Student: What is the starting design, and how does it sit?

Tutor: It is a nanobody, numbered sequentially, against a response regulator receiver domain-containing protein from Actinomycetes. All structures and binding effects here are computed predictions, not laboratory measurements.

Target: MTLRILLADDQELVRTGLRTLCEREGDSTVIAEAADGHQAVALARAHRPEVVLMDLRLPGMDGITATRRILAEARDAIAPADS

Starting design: QVQLQESGGGLVQAGGSLRLSCAASERLSRNSVEGWFRQGPGKEREFAAAIFRRVRIIYYADSVKGRFTISRDNDKNTVYLQMNSLKPDDTAVYYCAAGIDDEGDEPYDEEKYDYWGQGTQVTVSS

The two are predicted to dock like this:
């Protein structure tokens, strides 16, 4: 199964480089890219990626705040612990 | 309690690669954050990379982004740091660290990590 990755970084050139590295091996694919923290939260909700590469500094909502929201939404969506 | 053991350090030429491993003595909580920090000669210890276990959110310091990759093998209870395109400035003692974080606190803050390895030396020669 190919890992589905969300890239969250405001610099297009950085995202292009990271996409290339992620997809080189064929075991990962970048399914969405966010240029700010609000987009990162929205795209994580919509796409439910397995991995989020989160930049610390994003315009608008920073990466730490975006992470907190993503973790909170994932906690609310998780079934009772059964693992 | 939990003990962390780094391995994989060594001497490498600039442009080369190394893979660091950090094995935990016990299974960590699903709410754990695991990170790599490094301390170069005469410098303060600095953040390199972190991964949150429950939702795989990954952070990199700008100085290593695109060159280093953090990953985790849950079956082996081991975190890896793949270091490519190494530069002399990457010379440092590399420490792995682990802590409990269900809130998404700052991954670069050393005080968020409860357990630390002893460190492994990475030396990058020109």

The binder's CDR2 pairs backbone to backbone with the target's strand at Val52 and Met54, and rests against a helix bearing Thr67 and Leu71. CDR3 reaches target Leu56, Ile64 and Arg68, while framework Lys65 forms salt bridges with target Asp9 and Asp55.

Student: The first trial puts tyrosine in place of Phe52, aspartate in place of Tyr59, glutamate in place of Asp102 and phenylalanine in place of Tyr108. What happens?

Tutor: It is expected to be a far weaker binder, with no reliable pose. In CDR2, Tyr59 lay against target Met54, Leu56 and Ile64, a greasy patch that probably suits aspartate poorly, though any of the changes could contribute.

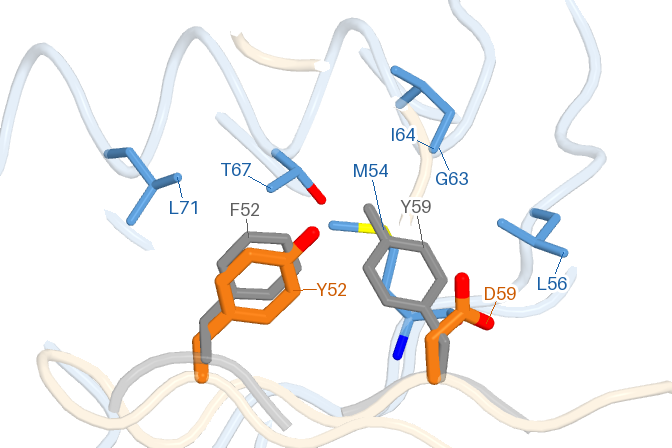
Aspartate in place of Tyr59 and tyrosine in place of Phe52, overlaid on the earlier pose near target Met54 and Leu71 (old side chains gray, new orange, target blue). The close-ups each come from a single predicted structure, whose polar contacts are dashed; a bond that most other predictions lack is treated as absent in the text.

Student: What about histidine in place of Arg30, methionine in place of both Val55 and Ile57, and valine in place of Glu106?

Tutor: Again, expect a far weaker binder and an uncertain pose. Ile57 nestled among target Val52, Thr67, Ile70 and Leu71, and Glu106 paired with target Arg68. Disturbing either could matter.

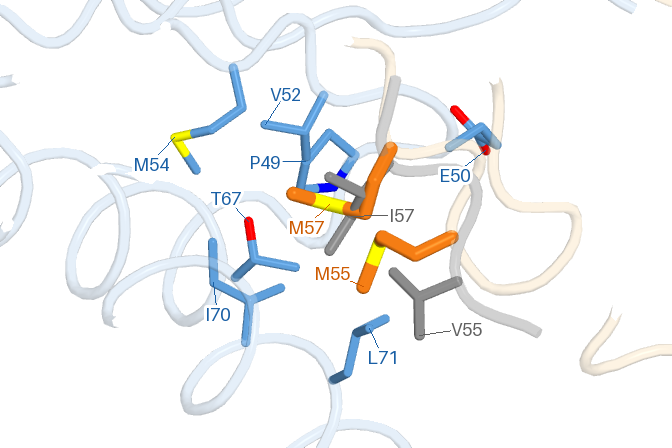
Methionine in place of Val55 and Ile57, near target Val52, Ile70 and Leu71.

Student: And asparagine in place of CDR1's Arg30, with tyrosine in place of CDR3's Glu103?

Tutor: A far weaker binder is expected, without a dependable pose. Both original residues only graze the target, so their contacts don't explain it.

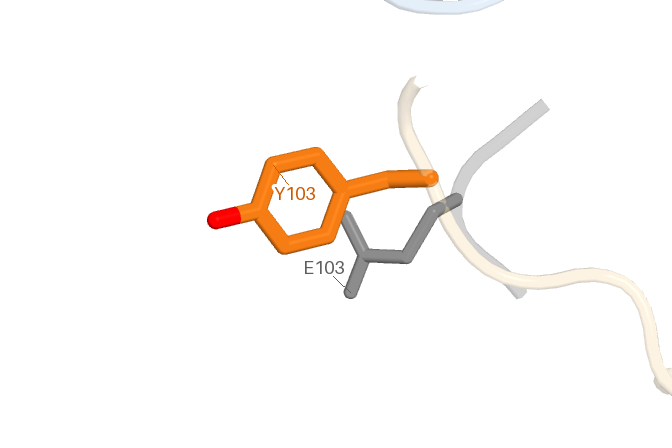
Tyrosine in place of Glu103, overlaid on the earlier pose, with no target residue close enough to draw.

Student: Take leucine in place of Phe52, glycine in place of Tyr59, glutamate in place of Asp102 and arginine in place of Tyr108.

Tutor: That is expected to be a weaker binder, its placement unresolved. Losing the aromatic rings may uncover target Leu56 and Leu71. The start remains the working design.

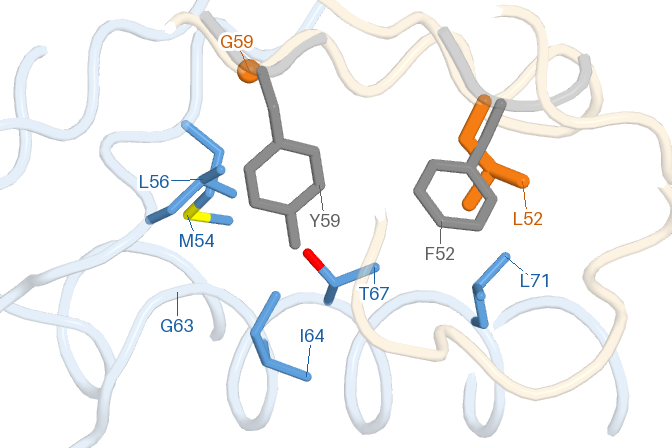
Glycine in place of Tyr59 and leucine in place of Phe52, near target Leu56 and Leu71.

Student: How about alanine in place of Arg56 and valine in place of Gly104?

Tutor: This is expected to be a stronger binder and becomes the working design. Ala56 keeps arginine's contact with target Val51 and backbone bond to Val52, so the long charged chain seems unnecessary. Val104 makes no lasting contact, but binder Ile57 gains target Met54. Neither change can take sole credit.

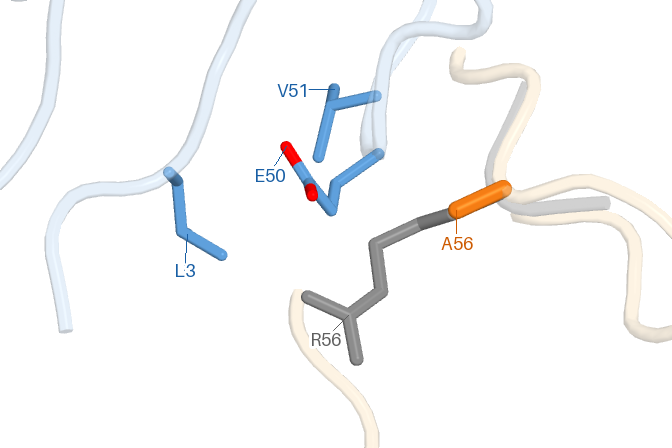
Alanine in place of Arg56, near target Glu50 and Val51.

Student: Within CDR3, what of aspartate in place of Glu103, glutamate in place of Asp105, isoleucine in place of Tyr108 and serine in place of Glu111?

Tutor: We expect a stronger binder, and all four carry forward. The contacts don't show why: position 105 loses its salt bridge to target Arg68, Ile108 keeps target Leu56 but loses Ile64, and the others make no steady contact.

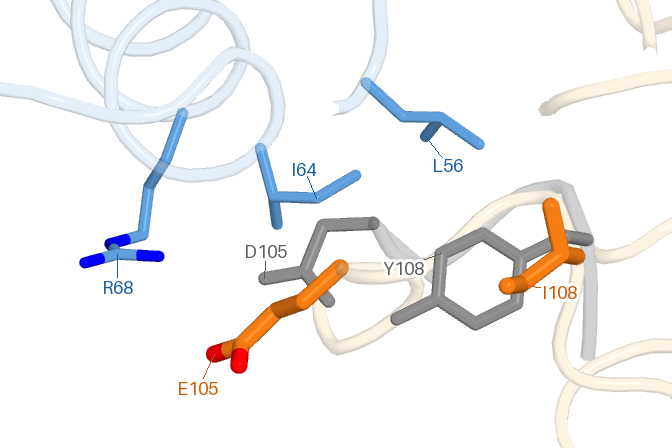
Glutamate in place of Asp105 and isoleucine in place of Tyr108, near target Leu56, Ile64 and Arg68.

Student: Next, leucine in place of Ile58 and lysine in place of Tyr59?

Tutor: The pair is expected to make a far weaker binder. Hydrogen bonds survive, but position 58 loses target Leu53 and position 59 loses Asp55 and Ile64. Lysine's charge may sit badly on this largely nonpolar surface.

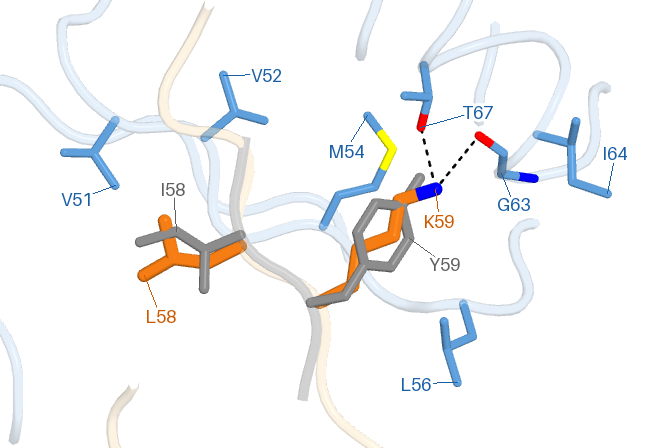
Leucine in place of Ile58 and lysine in place of Tyr59, near target Val51, Met54 and Leu56.

Student: Tyrosine in place of CDR2's Arg54, and leucine in place of Glu105?

Tutor: Here too, a far weaker binder is expected. Tyr54 removes a like-charge pairing with target Arg75 and hydrogen-bonds to Ala74's backbone, while Leu105 leans on target Arg68. Binder Val55 loses target Ile70, but that hardly explains so large a drop.

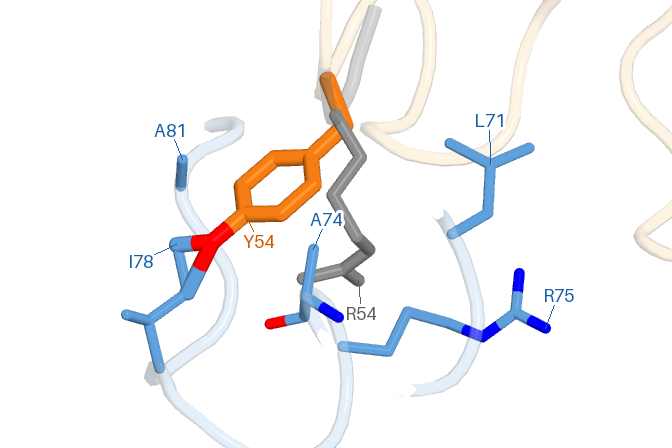
Tyrosine in place of Arg54, near target Ala74, Arg75 and Ile78.

Student: Glycine in place of Ala56, with valine in place of Ile108?

Tutor: The result is expected to be a far weaker binder. Val108 still touches target Leu56, but Gly56 loses target Val51, and its flexibility may loosen the strand pairing. Binder Asn31 also loses its hydrogen bond to target Arg75.

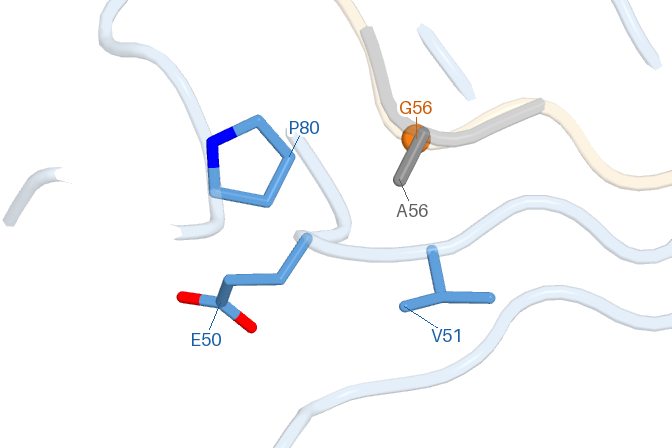
Glycine in place of Ala56, near target Glu50 and Val51.

Student: What about isoleucine in place of Tyr59 and glycine in place of CDR3's Lys112?

Tutor: Together they give what is expected to be a stronger binder, our new working design. Ile59 gives up tyrosine's hydrogen bonds and touches only target Leu56; position 112 stays clear of the target. Binder Asp102 gains target Leu71, and Asp103 pairs with Arg68, so CDR3 may settle better.

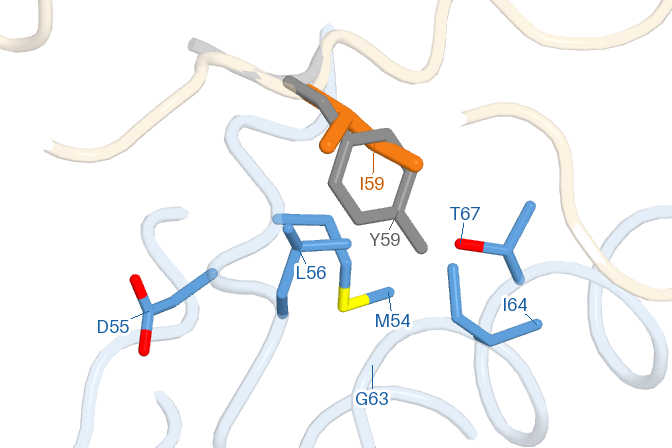
Isoleucine in place of Tyr59, near target Met54, Leu56 and Ile64.

Student: Serine in place of Ala56 and aspartate in place of Glu105?

Tutor: Predicted binding is essentially unchanged, so neither is kept. Serine, also small, reproduces alanine's contacts. Asp105 restores a salt bridge to target Arg68 without evident benefit.

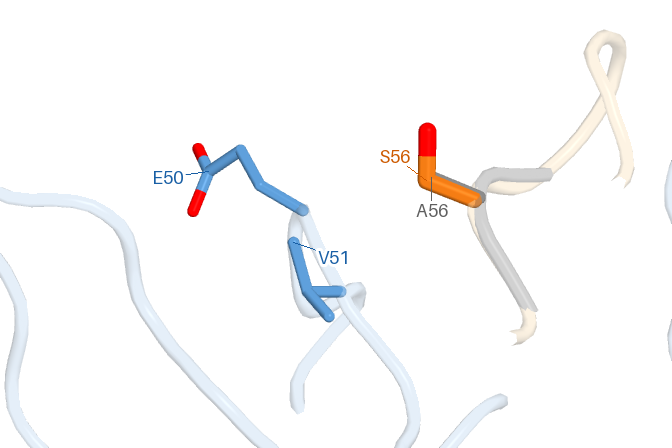
Serine in place of Ala56, near target Glu50 and Val51.

Student: Consider glutamate in place of Arg54, leucine in place of Ile57, methionine in place of Ile58 and threonine in place of Val104.

Tutor: Expect a far weaker binder, although glutamate should complement target Arg75. Met58 keeps isoleucine's contacts, but Leu57 trades target Leu71 for Met54, and binder positions 103 and 104 both release target Arg68. The helix may be held less well.

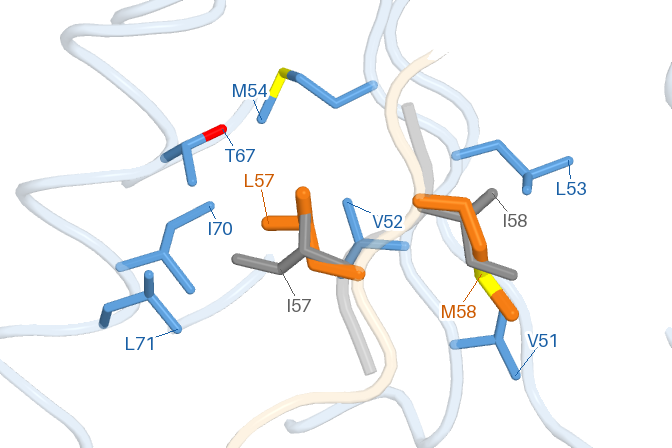
Leucine in place of Ile57 and methionine in place of Ile58, near target Val52, Leu53 and Leu71.

Student: Tyrosine in place of Phe52, with valine in place of Ile59?

Tutor: This one is expected to be a weaker binder. Both positions keep their partners, yet binder Asp102 loses target Leu71 and Asp103 loses Arg68. An added hydroxyl or a shorter side chain may nudge CDR3.

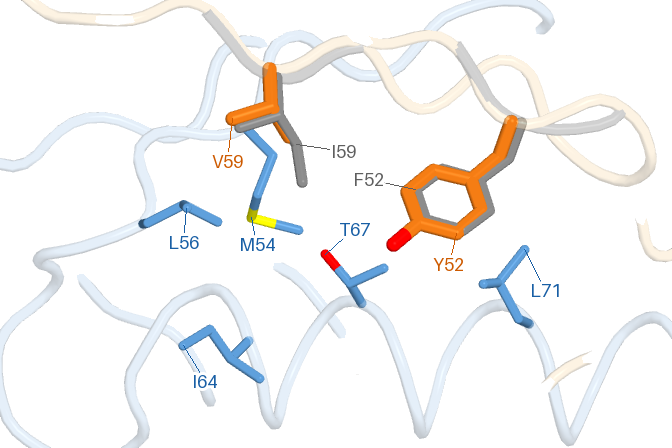
Tyrosine in place of Phe52 and valine in place of Ile59, near target Leu56, Thr67 and Leu71.

Student: Phenylalanine in place of Arg54 and tyrosine in place of Ile59?

Tutor: A far weaker binder is expected. Phe54 spreads along the target helix from Leu71 to Ile78, and Tyr59 recovers its old bonds, but those same CDR3 contacts vanish. Touching more residues need not help.

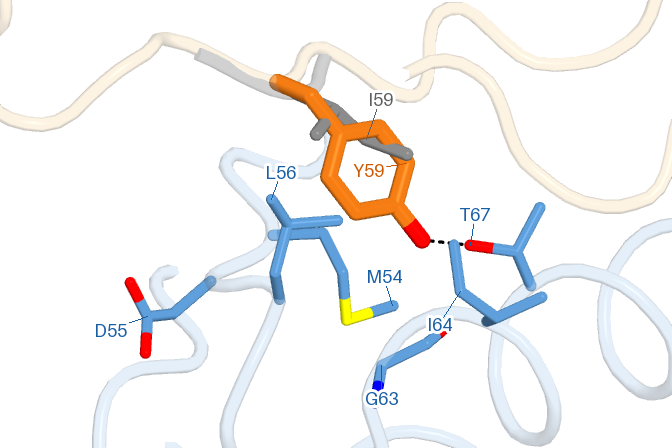
Tyrosine in place of Ile59, near target Met54, Leu56 and Thr67.

Student: Glutamine in place of Ile58 and glycine in place of Asp102?

Tutor: It is expected to be an equally strong binder, and the working design stays. Gln58 preserves the backbone bonds and contacts with target Val51 and Leu53. Salt bridges from positions 102 and 103 to target Arg75 and Arg68 disappear, so they seem dispensable here.

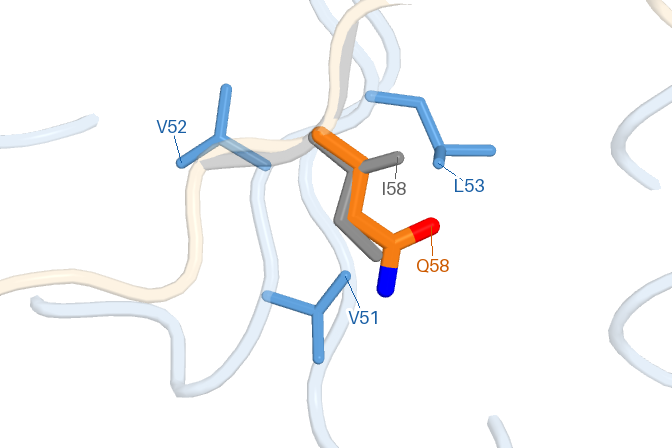
Glutamine in place of Ile58, near target Val51, Val52 and Leu53.

Student: What of tyrosine in place of Ala56, tryptophan in place of Asp102, glutamate in place of Val104 and valine in place of Glu106?

Tutor: These are expected to yield a far weaker binder. Tyr56 adds bulk without new partners, Val106 meets target Ile64, and CDR3 loses its salt bridges and backbone bond to the target's arginines. Since the bridges seem dispensable, crowding may contribute.

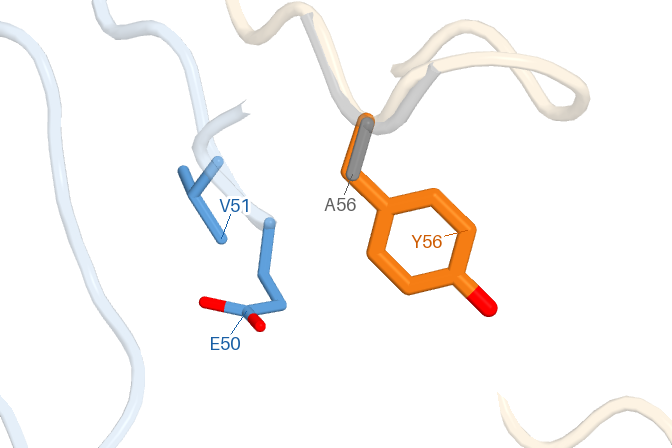
Tyrosine in place of Ala56, near target Glu50 and Val51.

Student: And phenylalanine in place of Ile57, with proline in place of Ile58?

Tutor: We expect a far weaker binder, with no trustworthy pose. Proline lacks the backbone hydrogen needed for pairing with the target strand, and phenylalanine may overfill isoleucine's niche.

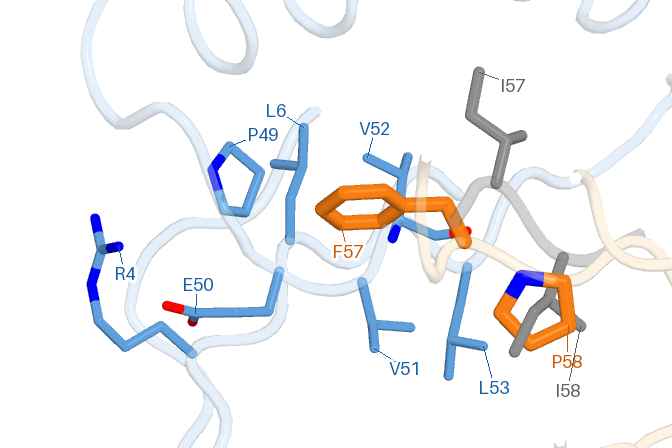
Phenylalanine in place of Ile57 and proline in place of Ile58, overlaid on the earlier pose near target Val51, Val52 and Leu53.

Student: Which design comes out best?

Tutor: The working design from the tenth trial, expected to be a far stronger binder than the start, with a confidently modelled interface. It carries Ala56, Ile59, Asp103, Val104, Glu105, Ile108, Ser111 and Gly112.

Final design: QVQLQESGGGLVQAGGSLRLSCAASERLSRNSVEGWFRQGPGKEREFAAAIFRRVAIIIYADSVKGRFTISRDNDKNTVYLQMNSLKPDDTAVYYCAAGIDDDVEEPIDESGYDYWGQGTQVTVSS

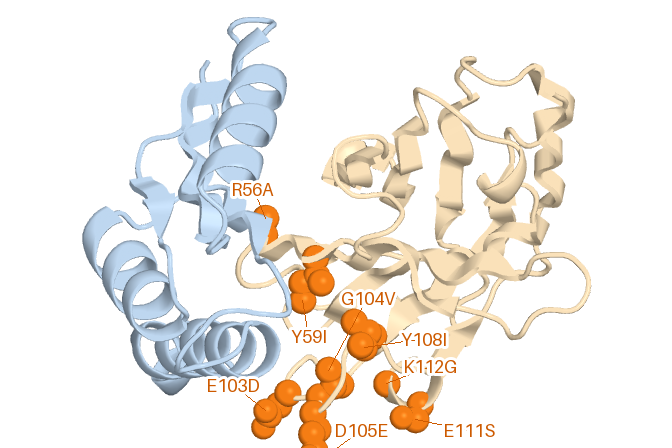
The final complex, target pale blue and binder pale orange, with side chains that differ from the start as orange spheres.

Student: So what does this target want?

Tutor: The predictions favor CDR2 backbone pairing with target Val52 and Met54, with alanine or serine at binder position 56 and isoleucine or glutamine at 58. They favor nonpolar binder side chains alongside: Phe52, Val55 and Ile57 against the helix around target Leu71, and Ile59 and Ile108 on target Leu56. Binder Lys65 keeps its acidic partners, while individual CDR3 salt bridges look optional.

They argue against replacing binder Phe52, Arg54 or Ile57, and against glycine or tyrosine at 56, proline at 58 and charge at 59. Because changes always came in groups, each preference is an inference.